User: What surface of this Lactobacillaceae acylphosphatase does the antibody Fv cover?

Target: MQSINLKVTGTVQGVGFRFSTLQLARKFNLTGFVANESDGSVYIEAQGAEADLEQFATAIKHSPSPFARINQVTINQQPNQPFTNFDIR

Starting Fv: VH: EVQLQESGPGLVQPSQSLSITCTVSGFSLTSFDVHWVRQSPGKGLEWLGVISLISFSNYNAAFISRLSISKDNSKSQVFFKMNSLQTNDTAIYFCVRYDLGSSEFDYWGQGTLVTVSA VL: DVLMTQTPLSLPVSLGDQASISCRSSQTLQNVFGKNRLEWYLQKPGQSPKLLIYKASNRASGVPDRFSGSGSGTDFTLKISRVEAADLGVYYCFQDKSQPDTFGGGTKLEIK

Predicted complex (target, then binder):
């Protein structure tokens, strides 16, 4: 069980990115959340098995939305959180 | 039993568009990403873009203005379209399955040669 | 873009020799899980590339144990302990740590 956070920059708000992130997180059995940030980025916290997190991070880098353009994905490890589902915030 | 097969025009004139169909078998397009890679004498292997298992595309920035990738899951086909070809776009074009679990291109099509010549 | 530099560009060998191919990346390929996002592919004449090694050191299914990958961060090596005729072709390293995904320039393994 590991937890990571991701900051995704680019044309990533208002393009279905959060909904697609939710679909990917559910596909890989992850808990956490995805949120728009005031600086135009999308912030994600995701928690689950390491193999599932690797697949999720790769899918995010390959774009989860047809209208999104990813400039940078910054990923950090974090302490496990008391997540029970995956939400859009 | 996993197979990918590219079908393209072979010869294209400068400034015209290229369309290639990748037909897959032995797996579902809803379960794997499909990538496009080309190989030319001048530049070797170049990654062009991807269409994801959830049907979204991403492109190498060098090609984004002229490349589109789409698919039809029910027909097991991926469609590659690139506009405004020039002679330096002459290459073998591959469609490639990506395994998210092992993080690699595990099955490649045989490739289709596209020659851009007047 | 992450630059992938392979050396040598050409590696002439005799059958039975040991071969060693280097790949250096312009940025670390190690992800947050400590895994190196580095693959090795072999393209035999007239064929499509075929995966040999993933995550720097893991042999793909069906790949003989005379192939081994090593290295971490920015420096990676592919070794072939006893070269066979079936091993001749062009070897490519590849990274998918950062977009766009990039390949090395290739190393041609050929008979002296």
């Amino acid at each position: 069980m590991q937890s990571i956070n991701l900051k995704v920059t680019g044309t990533v708000q208002g393009v279905g990115f959060r909904f697609s992130t939710l679909q990917l997180a559910r596909k890989f059995n992850l808990t956490g959340f995805v949120a728009n940030e005031s600086d135009g980025s999308v912030y994600i916290e995701a928690q689950g098995a390491e193999a599932d997190l690797e697949q999720f991070a790769t899918a995010i880098k390959h774009s989860p939305s047809p209208f999104a353009r990813i400039n940078q994905v910054t990923i950090n490890q974090q302490p496990n959180q008391p997540f029970t589902n995956f939400d859009i915030r | 039993e996993v197979q990918l097969q590219e079908s393209g025009p072979g010869l294209v004139q400068p400034s015209q568009s290229l369309s290639i169909t990748c037909t897959v078998s032995g797996f579902s397009l809803t379960s794997f990403d499909v990538h496009w890679v080309r190989q030319s004498p001048g530049k070797g292997l170049e990654w062009l873009g991807v269409i994801s298992l959830i049907s979204f595309s991403n492109y190498n920035a060098a090609f984004i203005s002229r490349l589109s990738i789409s698919k039809d899951n029910s027909k097991s086909q991926v469609f590659f379209k690139m506009n405004s070809l020039q002679t330096n776009d002459t290459a073998i074009y591959f469609c490639v399955r990506y395994d998210l679990g092992s993080s690699e291109f595990d099955y490649w099509g045989q490739g289709t040669l596209v020659t851009v010549s007047a | 873009d992450v630059l992938m530099t392979q050396t040598p560009l050409s590696l002439p060998v005799s059958l039975g020799d040991q071969a060693s191919i280097s790949c250096r990346s312009s940025q670390t390929l190690q992800n947050v899980f400590g895994k190196n996002r580095l693959e090795w592919y072999l393209q035999k004449p007239g064929q499509s590339p075929k995966l040999l090694i993933y995550k720097a050191s893991n042999r793909a299914s069906g790949v003989p144990d005379r192939f081994s990958g090593s290295g971490s961060g920015t420096d990676f090596t592919l070794k072939i302990s006893r070269v066979e005729a079936a091993d001749l072709g062009v070897y490519y390293c590849f990274q998918d740590k950062s977009q766009p995904d990039t390949f090395g320039g290739g190393t041609k393994l050929e008979i002296k």

Advisor: It covers a helical face running from target E50 to H62, the loop that follows, and parts of a neighbouring helix and strands. Numbering is sequential along each chain. All structures and outcomes here are computed, and none has been confirmed by experiment.

User: With the starting Fv as the current lead, what does light-chain F33Y do?

Advisor: This CDR-L1 phenylalanine lies against target I4, E50, L53 and E54. The mutant is far less likely to bind, by the model. No reliable pose emerges, so I can only infer that the added hydroxyl is hard to accommodate.

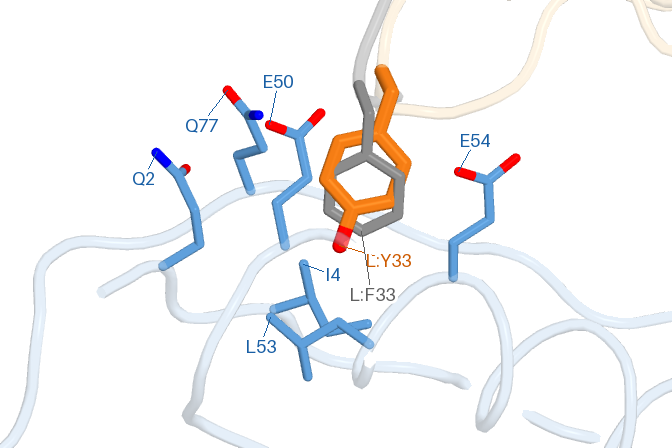
Light-chain F33Y near target I4, E50, L53 and E54, with the old side chain gray, the new one orange and target residues blue. Throughout, dashed lines are the polar contacts of just the one model drawn; the discussion ignores those that don't recur across predictions.

User: And light-chain F33E?

Advisor: It replaces the same ring with an acid, and the modelled interaction gets much weaker. The pose is again uncertain. A carboxylate probably suits neither greasy target I4 and L53 nor acidic E50 and E54.

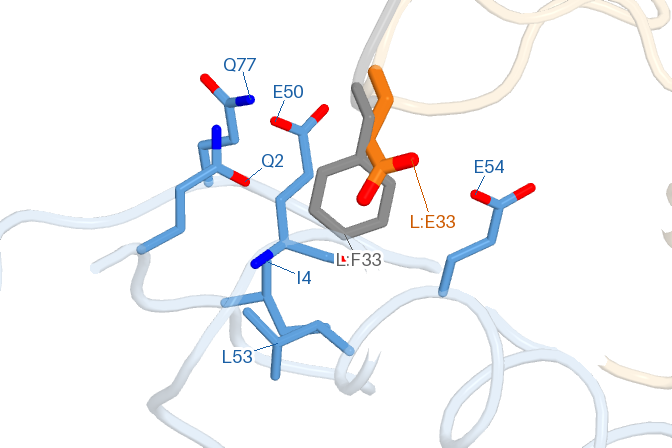
Light-chain F33E beside target I4, E50, L53 and E54.

User: What about heavy-chain F56V?

Advisor: This CDR-H2 ring rests on target S20, P64, S65 and P66. The modelled interaction stays about the same. Valine trades S20 for S63 and keeps the other loop contacts, suggesting the ring is dispensable.

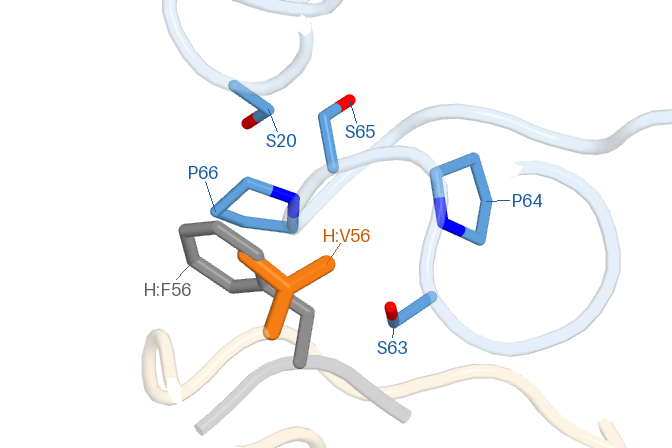
Heavy-chain F56V by target S20 and S63 to P66.

User: How does heavy-chain F56L compare?

Advisor: Leucine replaces that same ring, and the mutant is about as likely to bind as the current lead, by the model. It reaches target S20, S63, S65 and P66, so swapping among these hydrophobic side chains seems to matter little.

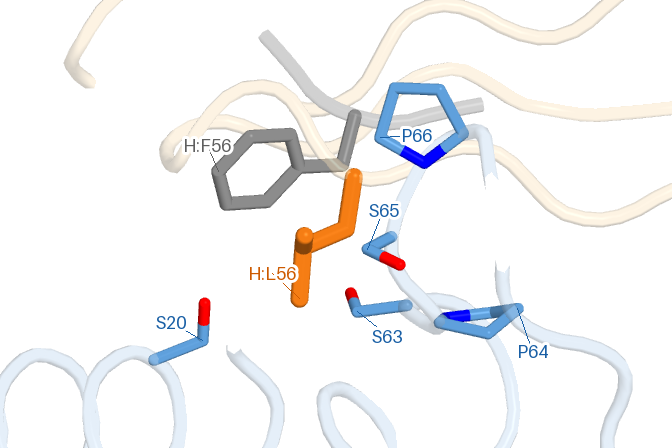
Heavy-chain F56L near target S20, S65 and P66.

User: What happens with light-chain K97F?

Advisor: This CDR-L3 lysine hydrogen-bonds to target K61 through its own backbone. The modelled interaction gets stronger, and the mutant becomes the current lead. Phenylalanine keeps that bond, so the contacts don't explain the gain. Removing a positive charge near target K61 may help.

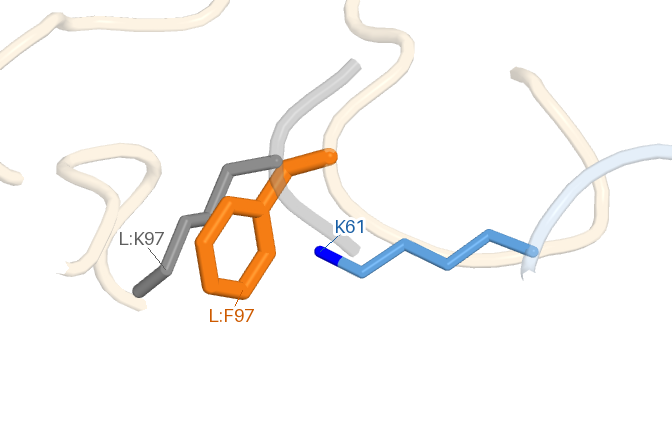
Light-chain K97F next to target K61.

User: What of heavy-chain D33L with light-chain F33N?

Advisor: The CDR-H1 aspartate grazes target H62, while the ring contacts target Q2, I4, E50, L53 and E54. By the model, this mutant is far less likely to bind. It has no dependable pose. Losing the ring is a plausible cause, given light-chain F33E, but the two edits can't be separated.

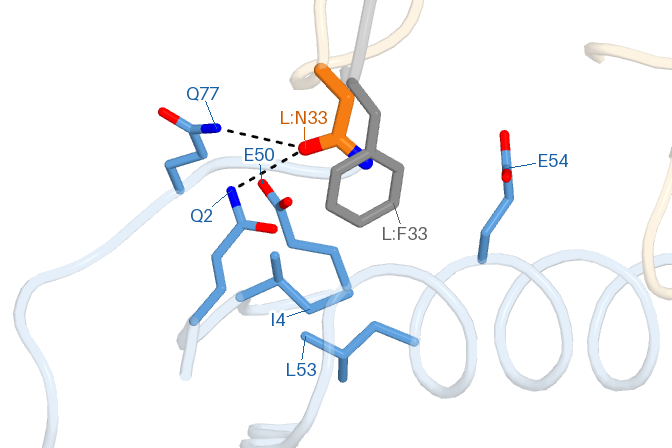
Light-chain F33N near target Q2, I4, L53 and E54.

User: And heavy-chain L100D?

Advisor: This CDR-H3 leucine sits against target Q55, T58 and A59. The modelled interaction gets weaker. Aspartate retains only Q55, and light-chain Q99 loses its hydrogen bond to target H62. A short, charged side chain probably covers this helix surface poorly.

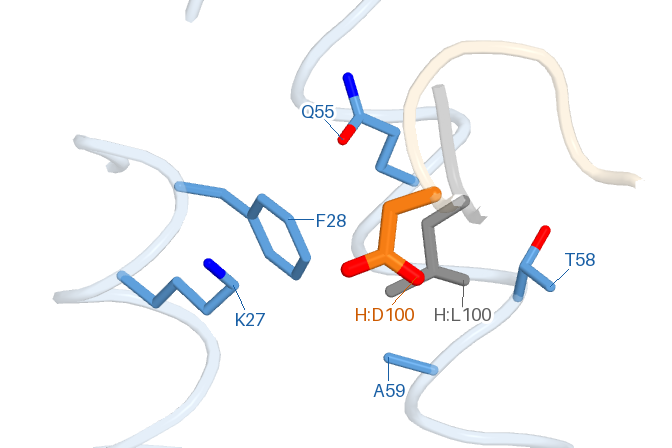
Heavy-chain L100D beside target Q55, T58 and A59.

User: What does heavy-chain F56G do?

Advisor: It removes the side chain now touching target S20, S65 and P66. The mutant is more likely to bind, by the model, and takes over as the current lead. Glycine only skims target S63 to P66, and heavy-chain N58 loses contact with target H62. Since valine and leucine change little, the benefit may come from backbone freedom or relief of crowding.

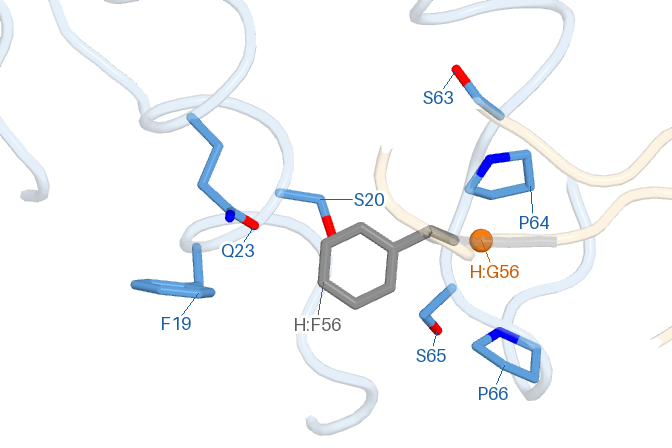
Heavy-chain F56G alongside target S20 and S63 to P66.

User: How about heavy-chain G101E?

Advisor: This CDR-H3 glycine brushes target Q55. The modelled interaction is essentially unchanged, so the edit is not kept. Light-chain V32 picks up target Q77, but the glutamate also just brushes Q55, apparently finding no partner for its charge.

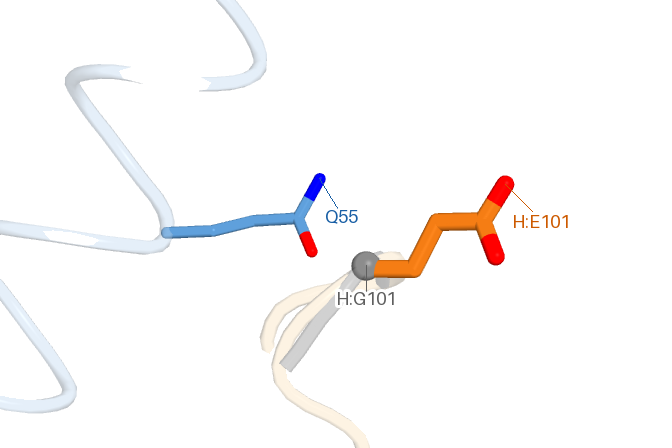
Heavy-chain G101E near target Q55.

User: What about heavy-chain I54L with heavy-chain S103Q?

Advisor: The CDR-H2 isoleucine contacts target S20 and L24, and the CDR-H3 serine has no consistent partner. Together the edits make the modelled interaction stronger, and both enter the current lead. Leucine lies on target L24 and P64, while glutamine reaches target E54 and hydrogen-bonds to T58.

Heavy-chain S52 gains target H62, and heavy-chain N58 meets target I70 and bonds to its backbone. Heavy-chain L53 loses target K27, heavy-chain L100 loses target Q55, and light-chain N31 loses its bond to target E54. Better hydrophobic fit or longer polar reach could account for the gain, but neither edit is isolated.

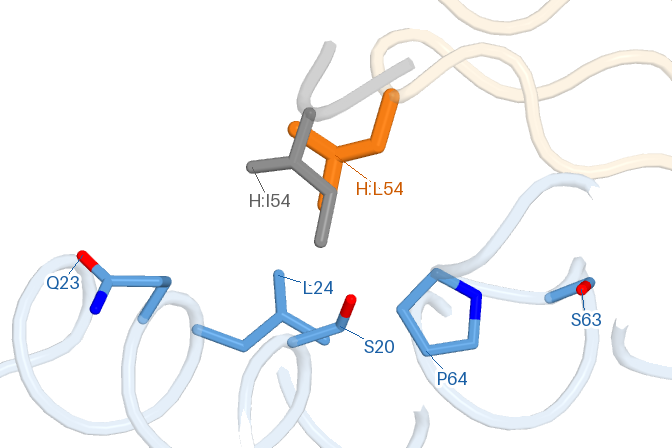
Heavy-chain I54L among target S20, L24 and P64.

User: And heavy-chain G56P?

Advisor: The glycine lightly touches target H62, S63, S65 and P66. With proline, the mutant is far less likely to bind, by the model. Proline presses on target P64 to P66 and some contacts appear elsewhere, but heavy-chain S52 loses target H62 and its bond to the S63 backbone, and heavy-chain L54 loses target P64. A rigid backbone probably distorts CDR-H2.

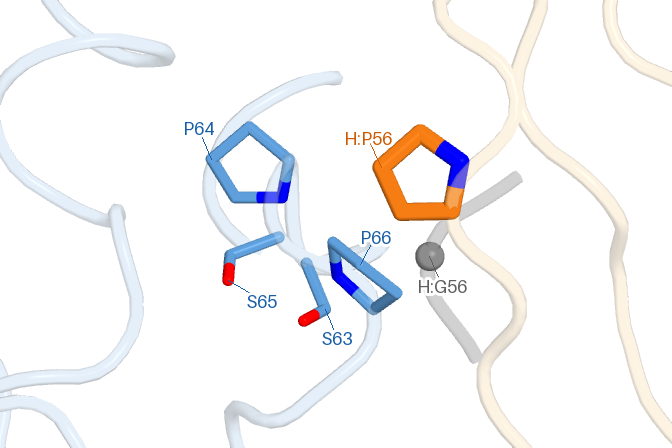
Heavy-chain G56P against target S63 to P66.

User: What comes of light-chain V32Y with light-chain D96Y?

Advisor: The CDR-L1 valine lies along target I75, N76 and Q77, its backbone bonding to Q77. The CDR-L3 aspartate's backbone bonds to target K61. The modelled interaction gets weaker. Light-chain Y96 keeps its bond, but light-chain Y32 touches target A57 and I75, giving up N76 and Q77. Despite gains elsewhere, the ring may be too bulky for this strand, though either edit could be responsible.

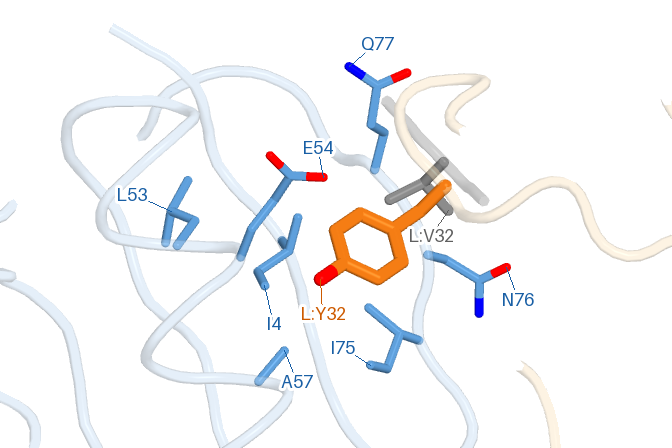
Light-chain V32Y near target A57, I75, N76 and Q77.

User: How does light-chain Q99K fare?

Advisor: This CDR-L3 glutamine leans on target K61. By the model, the likelihood of binding hardly moves, and the current lead stands. Lysine hydrogen-bonds to target H62, the backbone bond to target K61 shifts from light-chain D96 to F97, and heavy-chain N58 loses target I70. Gains and losses seem to cancel.

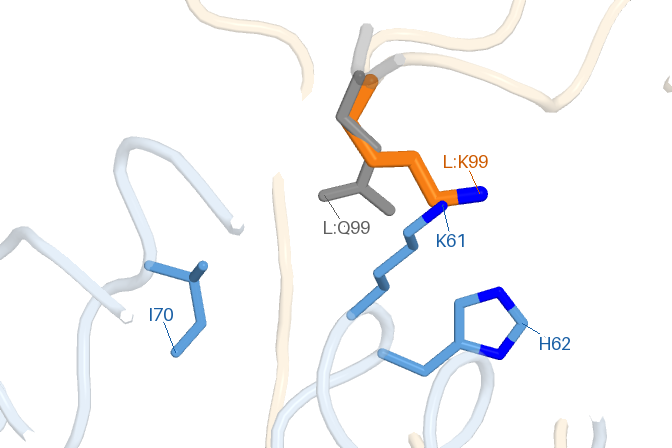
Light-chain Q99K by target K61, H62 and I70.

User: What about light-chain F33L?

Advisor: The ring spans target Q2, I4, E50, L53 and E54. The modelled interaction gets weaker. Leucine keeps Q2, E50 and E54 but misses hydrophobic I4 and L53, and the heavy chain loses target R69 and I70. Together with the other replacements, this suggests the site needs phenylalanine's size and nonpolar tip.

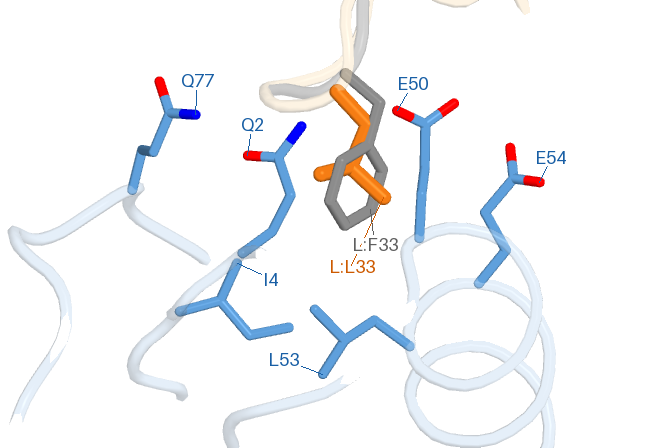
Light-chain F33L among target Q2, I4, E50, L53 and E54.

User: And heavy-chain G101N with light-chain V32Q?

Advisor: The glycine grazes target Q55, and the valine covers target I75 to Q77. This mutant is less likely to bind, by the model. Asparagine contacts Q55 and bonds to it through its own backbone. Glutamine bonds to the I75 backbone and keeps the Q77 bond, but no longer rests against N76 or Q77. Heavy-chain N58 also loses packing with target I70. The added hydrogen bonds may not repay the lost packing, although neither edit is tested alone.

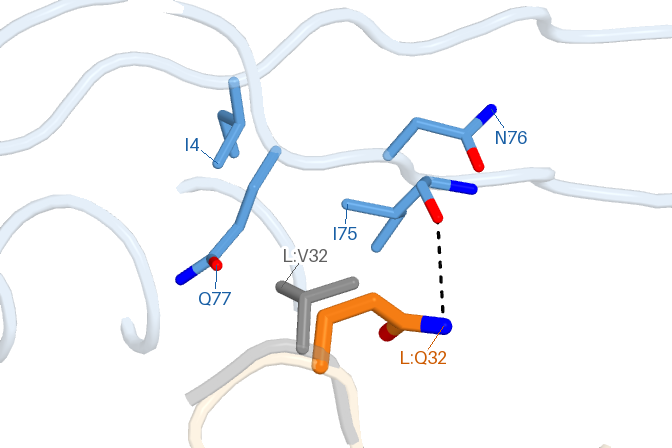
Light-chain V32Q beside target I75, N76 and Q77.

User: Which design is best overall?

Advisor: The one carrying light-chain K97F and heavy-chain F56G, I54L and S103Q. Its predicted interface is confident, and it is far more likely to bind than the starting Fv, by the model.

Final Fv: VH: EVQLQESGPGLVQPSQSLSITCTVSGFSLTSFDVHWVRQSPGKGLEWLGVISLLSGSNYNAAFISRLSISKDNSKSQVFFKMNSLQTNDTAIYFCVRYDLGSQEFDYWGQGTLVTVSA VL: DVLMTQTPLSLPVSLGDQASISCRSSQTLQNVFGKNRLEWYLQKPGQSPKLLIYKASNRASGVPDRFSGSGSGTDFTLKISRVEAADLGVYYCFQDFSQPDTFGGGTKLEIK

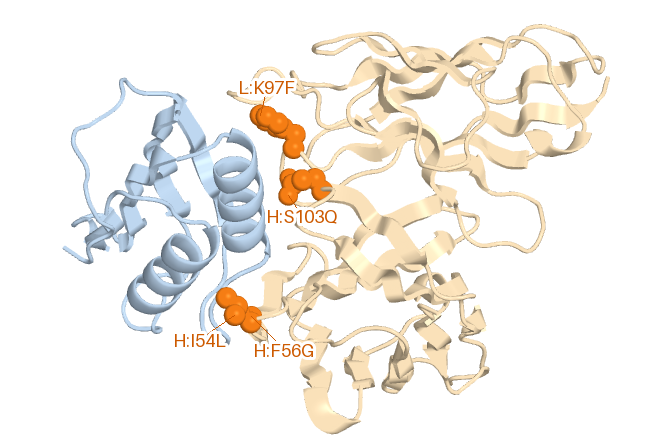
The final complex, with the target pale blue, the binder pale orange and side chains that differ from the start as orange spheres.

User: So what does this target want from a binder?

Advisor: The predictions favor phenylalanine at light-chain 33 over target I4 and L53, hydrophobic leucine at heavy-chain 100 on target T58 and A59, and flexible glycine at heavy-chain 56. They prefer phenylalanine to lysine at light-chain 97 and support pairing heavy-chain L54 with Q103. Compact light-chain V32 appears to suit the target's I75 to Q77 strand, on evidence from paired edits only.

In the final model, heavy-chain D33, H35, V50, S52 and Y98 surround target H62, while light-chain K35 and K55 form salt bridges with target E50 and E54, though these roles are not tested individually. The predictions argue against replacing light-chain F33, placing an acid at heavy-chain 100 or proline at heavy-chain 56, and trading close packing for extra hydrogen bonds.